The binder covers a surface of the Eubacteriales chemotaxis protein CheW that is built mostly from β-strands, with smaller contributions from loops and helices. Valine and isoleucine side chains lie there among glutamates and arginines, so the site presents a mixture of nonpolar and charged groups.

The target sequence is: MNENRQDELQLVVFRLKEQTYGIDIGHVLEIIRATDITAIPGAPAFVEGVINLRGRVIPVIDLAHRLGLAPINISENTRIIIVEVGGATAGMMVDGVSEVLRLSRESIQPPPPMVAGVSAAYLQGIALVDERLIILMDATRVFRREEKEVLQELSRQVEERSAS

The starting design, a minibinder of 83 residues, is: MKTLIVELFNEHDGVYEFVAKDEDGLEIINIILQDDDSDSKWYAFSELGLRDEDGELRTFDSFEELAEAFKKEYDIELRRRKR

Modelled complex:
Amino acid sequence: MNENRQDELQLVVFRLKEQTYGIDIGHVLEIIRATDITAIPGAPAFVEGVINLRGRVIPVIDLAHRLGLAPINISENTRIIIVEVGGATAGMMVDGVSEVLRLSRESIQPPPPMVAGVSAAYLQGIALVDERLIILMDATRVFRREEKEVLQELSRQVEERSAS
Amino acid sequence: MKTLIVELFNEHDGVYEFVAKDEDGLEIINIILQDDDSDSKWYAFSELGLRDEDGELRTFDSFEELAEAFKKEYDIELRRRKR
């Protein structure tokens, strides 16, 4: 019986700037290297471009910029975390991915209104793990409903053009 | 049965990142080894899904156990590159 697994979250732990973040692995489809991002003329400002992941077109955002931080400087450590939320699939660029970690649900505290310049509106909470602060993102709050619709439409339009 | 070649592409602080590629070099599966002083865990990110009923990643104590899961469940052979 895996009772203690029910009391825990499994997180992908990643970095934006100097801060450590986590996201529930249940929303994560894949993590890939940041290559082959194609800019889309006329795309909304929050969209960096698209990638082609084995025939699937996925819009990509700069997560730091989305959270109100300085945009990511792409490096060899830059990763794209592919997430699925509310029927939308999107890639989130991050400065690096460090590990997959288990975290007790009881150790999660409510976030203050702002944490490291990031609004609590994006956050599930904060946790201290082995004296490290982890800022827990709520993947379902990264995009507004209308933005999810835009992302789905972008993917569909690019895929139709490719199918011709 | 499809064979994918597993290559290390990054390591930092006891975390090792691998990618499994097909014969054309297309990256198919991302694999992570977390090598703790007392414990080592292998994970795979794949849309094919080595996850439990709660959606959490299944962990493996060795590459061989992870590879056997892919063979049994998806008919995919993972082979580490030796160099």

All structures and binding effects described here are computed, not measured. Each step makes one substitution in the binder and compares the variant with the baseline, the best design up to that point.

## Step 1: Position 43

Status of Y to K at position 43: predicted affinity is greatly diminished versus the baseline. The binder's Y43, on strand 4, rests against target V100, whereas the lysine variant cannot be placed on the target with confidence. A charged amino group is probably a poor neighbor for valine, which offers nothing to replace the water it would lose. Y43 stays.

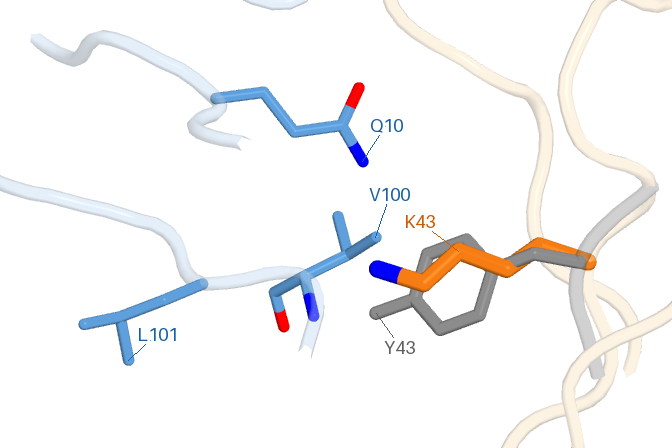
Y to K at position 43, laid onto the earlier design's pose, with the old side chain in gray, the new one in orange and target Q10, V100 and L101 in blue. Throughout, dashed lines are the polar contacts of just the one model drawn; the description keeps to bonds found in a majority of the models.

## Step 2: Position 10

If we introduce N to G at position 10, what we see in the prediction is roughly steady binding. On strand 1 of the binder, N10 only grazes target N77 and R79, and glycine makes no lasting contact. The amide apparently contributes little, but removing it brings no advantage, so the baseline is unchanged.

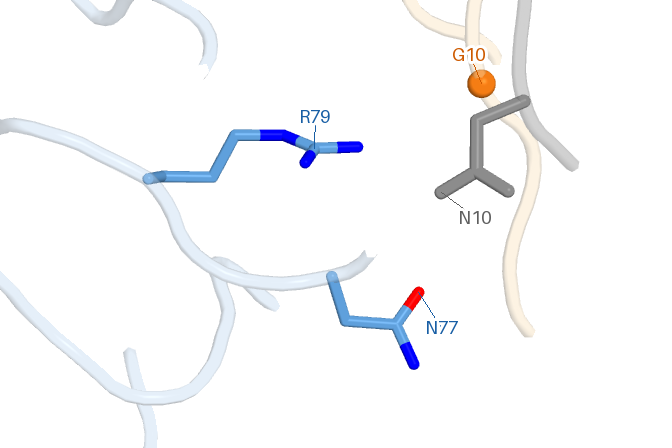
N to G at position 10, with target N77 and R79.

## Step 3: Position 15

With V to D at position 15, the modelled affinity for the target is much lower than that of the baseline. The binder's V15, on strand 2, lies just within reach of target S98, and the aspartate variant has no reliable bound arrangement. So light a contact hardly explains the loss. The new negative charge may be repelled by nearby target E99, and aspartate also suits a β-strand less well than valine. The substitution is dropped.

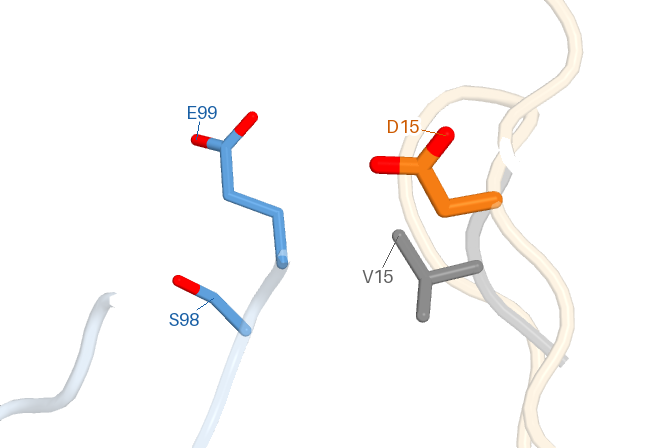
V to D at position 15, with target S98 and E99.

## Step 4: Position 52

Predicted consequence of D to Q at position 52: essentially preserved binding. The binder's loop residue D52 forms a salt bridge with target R5, while neutral glutamine finds no steady partner. The bridge seems dispensable, perhaps because binder E56 also pairs with that arginine. The baseline keeps D52.

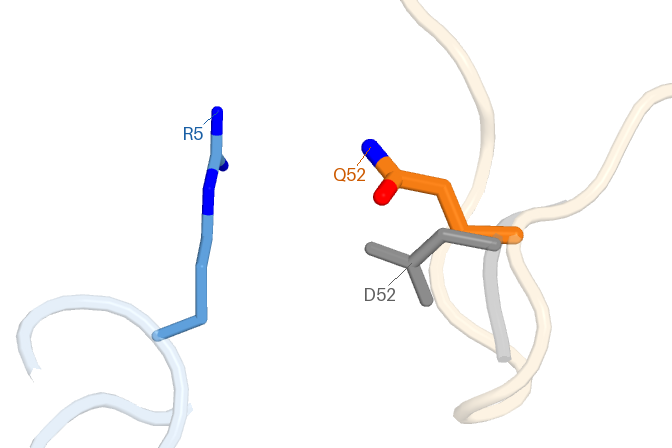
D to Q at position 52, with target R5.

## Step 5: Position 28

With I to D at position 28, the computed interaction loses much of its strength against the baseline. The binder's I28, on strand 3, only brushes target E30 and R54, yet the variant yields no trustworthy complex. The contacts alone do not account for this. Isoleucine may support the binder's own fold, or aspartate may sit unfavorably near target E30. I28 is retained.

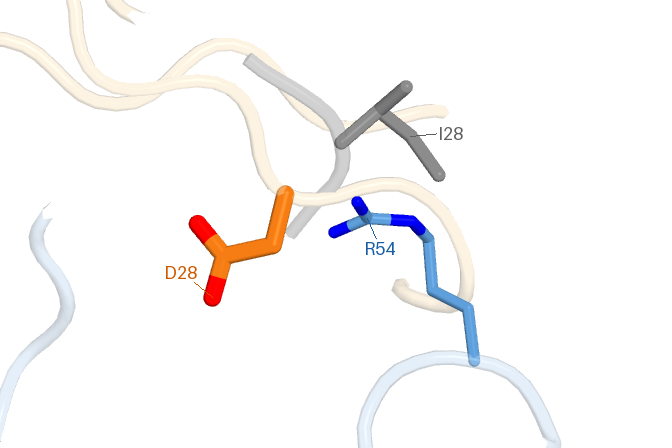
I to D at position 28, laid onto the earlier design's pose, with target R54.

## Step 6: Position 59

Status of T to E at position 59: predicted affinity is improved over the baseline. The binder's loop residue T59 has only a marginal contact with target Q10. Glutamate, longer and negatively charged, forms a salt bridge with target R102, and elsewhere binder N30 settles against target I31. Placing an acidic group near the arginine plausibly supplies the benefit. E59 enters the baseline.

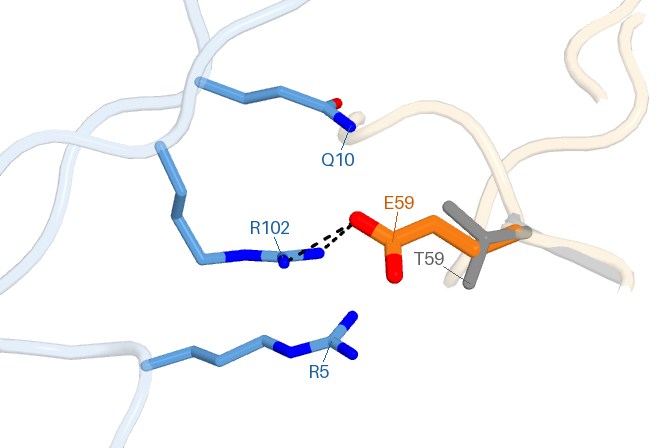
T to E at position 59, with target R5, Q10 and R102.

## Step 7: Position 57

If we introduce L to Q at position 57, we can expect far looser binding. The binder's loop residue L57 makes a backbone hydrogen bond to target Q10 and lays its side chain against target I25. With glutamine, the binder's placement becomes uncertain. Glutamine could make the same backbone bond, so the likelier cause is a polar amide where a hydrocarbon side chain fits. L57 stays.

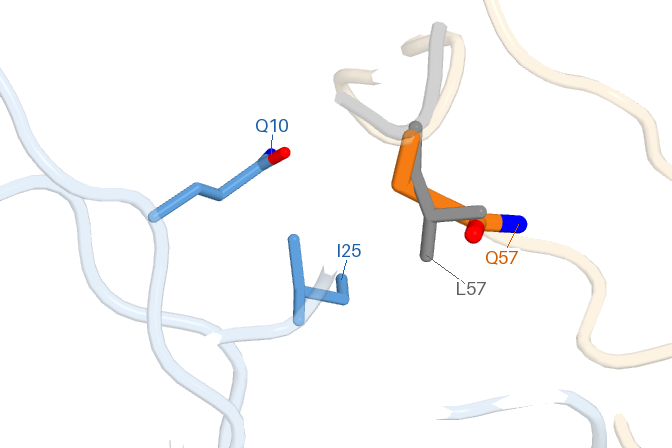
L to Q at position 57, with target Q10 and I25.

## Step 8: Position 57

With L to F at position 57, the variant's predicted affinity, compared with that of the baseline, is lower. The leucine's contacts with target Q10 and I25 again give way to an uncertain complex, although the penalty is smaller than with glutamine. Phenylalanine preserves the nonpolar character, but its broad, rigid ring may fit the space poorly. Leucine is kept.

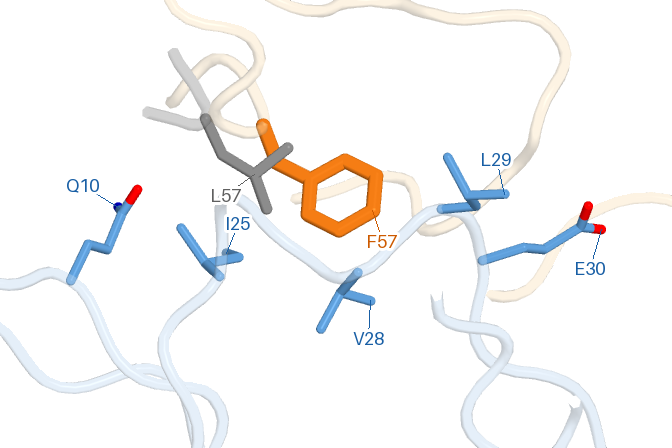
L to F at position 57, with target Q10, I25, V28, L29 and E30.

## Step 9: Position 17

Predicted consequence of E to A at position 17: severely weakened binding. From strand 2, the binder's E17 forms a salt bridge with target R79. Alanine has neither the charge nor the reach for this, and no convincing binding mode emerges. Unlike the bridge removed in step 4, this one appears to help hold the binder in place. E17 remains.

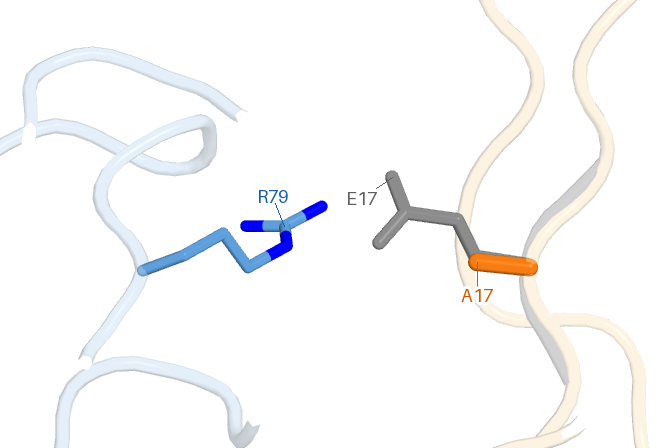
E to A at position 17, laid onto the earlier design's pose, with target R79.

## Step 10: Position 34

With Q to P at position 34, the modelled interaction loses a great deal of strength against the baseline. The binder's Q34, on strand 3, lies against target E99 and V100 and hydrogen bonds to the backbone of the latter. The proline variant has no dependable placement. Proline lacks the side-chain amide and tends to distort strands, and either effect could be responsible. Q34 is retained.

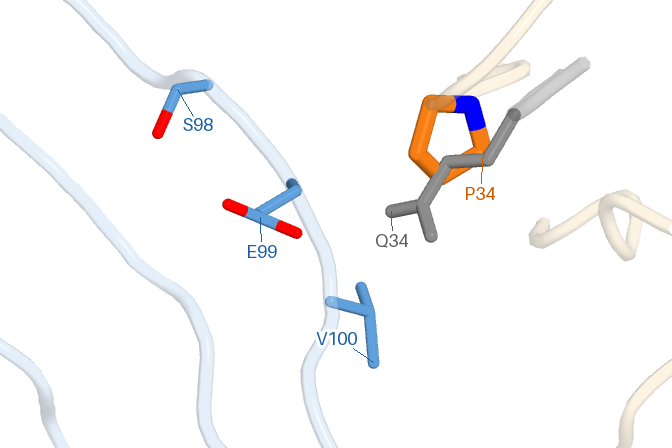
Q to P at position 34, with target S98, E99 and V100.

## Step 11: Position 15

Status of V to L at position 15: computed affinity is improved over the baseline. Where the binder's valine only skims target S98 and E99, leucine sits firmly against target S98. Its extra length probably closes a gap without bringing in the charge that aspartate carries in step 3. L15 joins E59 in the baseline.

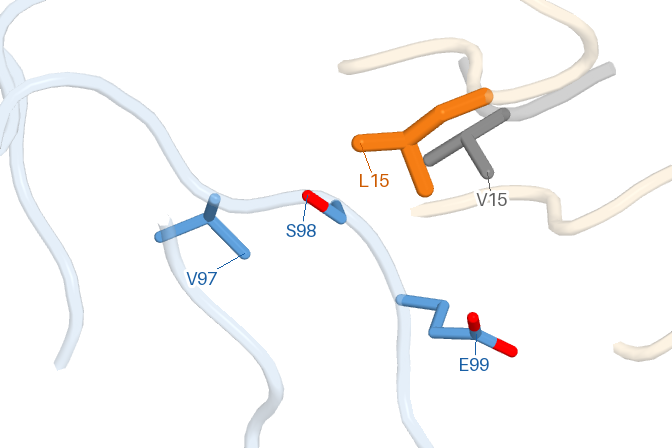
V to L at position 15, with target V97, S98 and E99.

## Step 12: Position 45

If we introduce F to I at position 45, what the prediction shows is tighter binding. The binder's loop residue F45 spreads across target V12, I25, V28, E30, I31 and V100. Isoleucine meets only target E30 and I31, but binder L57 now also presses against target Q10 and V100. The smaller nonpolar side chain may let that leucine settle closer, which shows why a residue's own contacts are an incomplete guide to its value. I45 is carried forward.

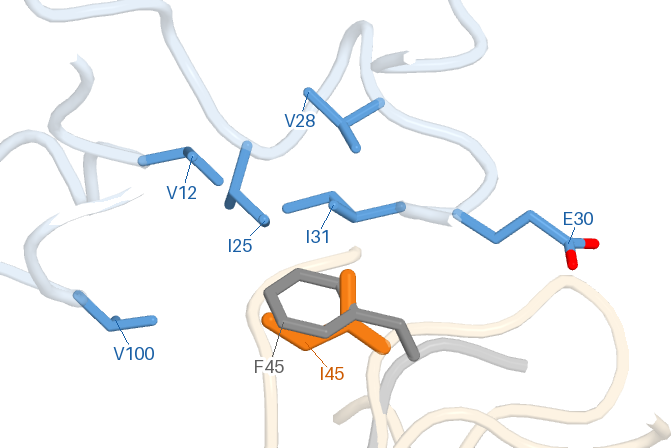
F to I at position 45, with target V12, I25, V28, E30, I31 and V100.

## Step 13: Position 9

With F to N at position 9, the expected affinity is far lower than that of the baseline. On strand 1, the binder's F9 leans on target R33, which asparagine scarcely reaches. Binder E47 also loses a backbone hydrogen bond to target E30, and binder K21 no longer lies near the like charge of target R33. An aromatic ring offers arginine a broad, flat surface, and its loss presumably outweighs any relief from repulsion. F9 stays.

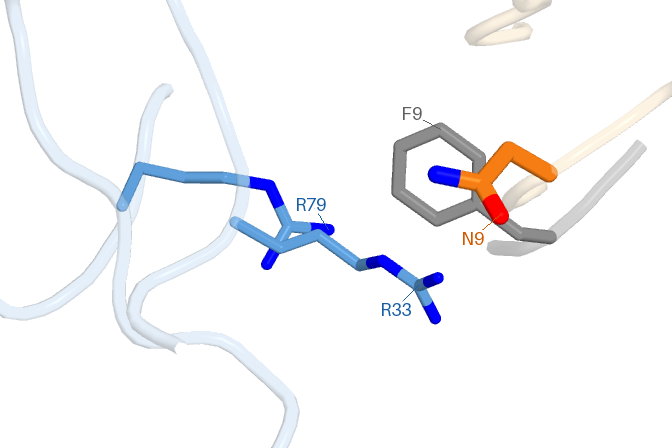
F to N at position 9, with target R33 and R79.

## Step 14: Position 57

Modelled consequence of L to E at position 57: greatly weakened binding. The binder's L57 now nestles among target Q10, I25 and V100, keeping its backbone hydrogen bond, while the glutamate variant gives no well-defined complex. Burying a carboxylate beside nonpolar groups is probably costly. Together with steps 7 and 8, this suggests that the site selects for both hydrophobicity and shape. L57 remains.

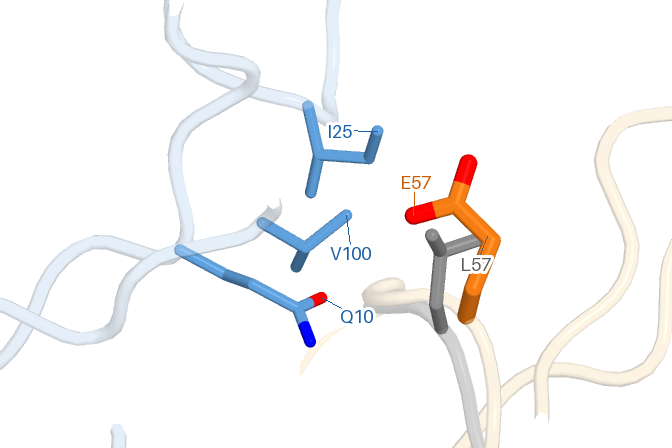
L to E at position 57, laid onto the earlier design's pose, with target Q10, I25 and V100.

## Step 15: Position 43

With Y to L at position 43, the predicted interaction keeps about the strength of the baseline. Leucine covers target V100 as tyrosine does. Elsewhere, binder E59 gains a hydrogen bond to target Q10, while binder L57 loses its packing against target Q10 and V100, changes that may offset each other. Set beside the lysine of step 1, the result implies that nonpolar surface matters more here than an aromatic ring. The baseline keeps Y43.

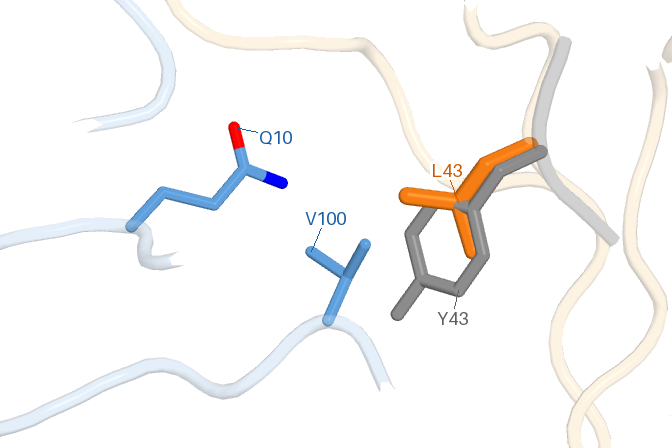
Y to L at position 43, with target Q10 and V100.

## Step 16: Position 59

Status of E to D at position 59: predicted affinity is largely retained from the baseline. The shorter aspartate gives up the salt bridge with target R102 and has no persistent contact, and binder L57 no longer rests against target Q10. This qualifies step 6, since the advantage over threonine may come from negative charge near the arginine more than from a particular ion pair. E59 stays.

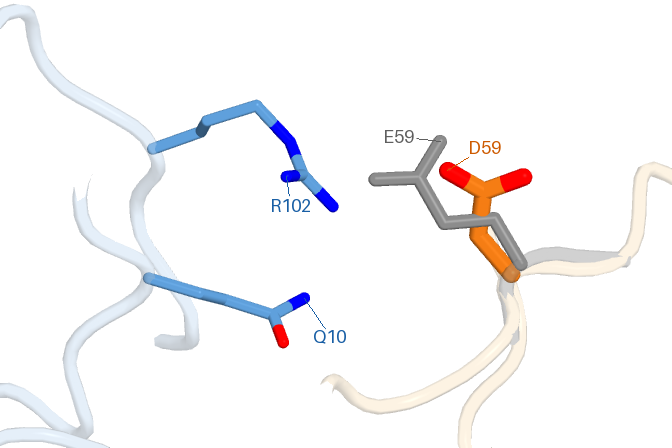
E to D at position 59, with target Q10 and R102.

## Step 17: Position 45

If we introduce I to N at position 45, we can expect much looser binding. The binder's I45 fits against target E30 and I31, whereas the asparagine variant cannot be reliably positioned. Both phenylalanine and isoleucine support a defined complex, so the site probably needs a nonpolar side chain, and reducing the size is not enough in itself. I45 is kept.

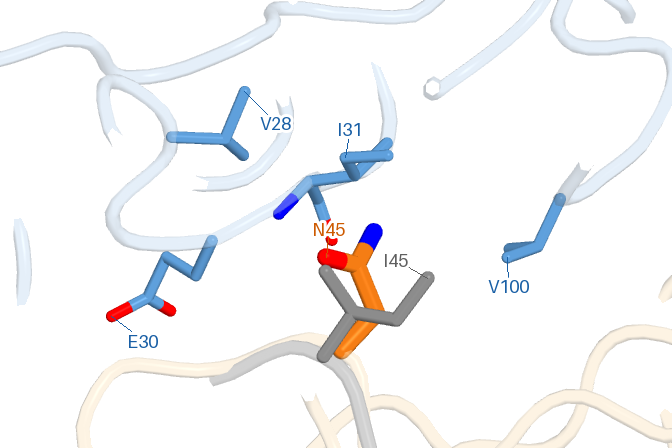
I to N at position 45, laid onto the earlier design's pose, with target V28, E30, I31 and V100.

## The resulting design

The best design overall is the baseline set in step 12, which is predicted to bind far better than the start. It carries V to L at position 15, F to I at position 45 and T to E at position 59.

Its sequence is: MKTLIVELFNEHDGLYEFVAKDEDGLEIINIILQDDDSDSKWYAISELGLRDEDGELREFDSFEELAEAFKKEYDIELRRRKR

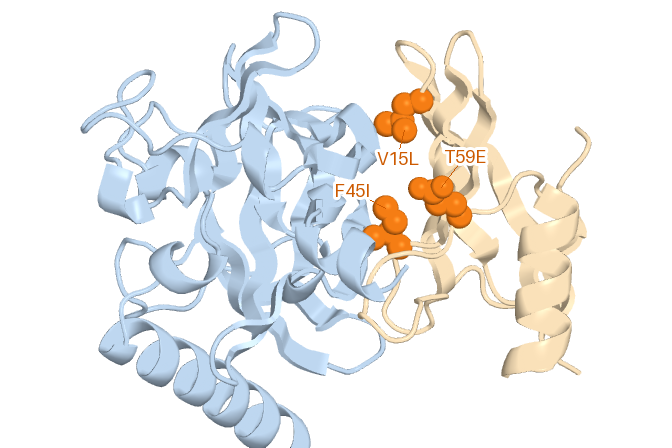
The whole final complex, with the target in pale blue, the binder in pale orange and the side chains that differ from the start as orange spheres.

## What the target asks of a binder

The predictions favor well-fitted nonpolar side chains over the patch around target I25, I31 and V100. On the binder, this means leucine at position 57 and isoleucine at position 45, each preferred to phenylalanine, with either tyrosine or leucine at position 43. Leucine is also favored at position 15, where it reaches target S98.

Around this patch, the predictions favor partners for the target's arginines: binder F9 against target R33, binder E17 paired with target R79, and an acidic residue at position 59 near target R102. They also favor keeping binder Q34, which hydrogen bonds to the target backbone, and binder I28, despite its light contact. Positions 10 and 52 tolerate the substitutions tried.

The changes to avoid, by these predictions, are polar or charged replacements for the hydrophobic residues at binder positions 9, 15, 28, 43, 45 and 57, proline at position 34, and loss of the carboxylate at position 17.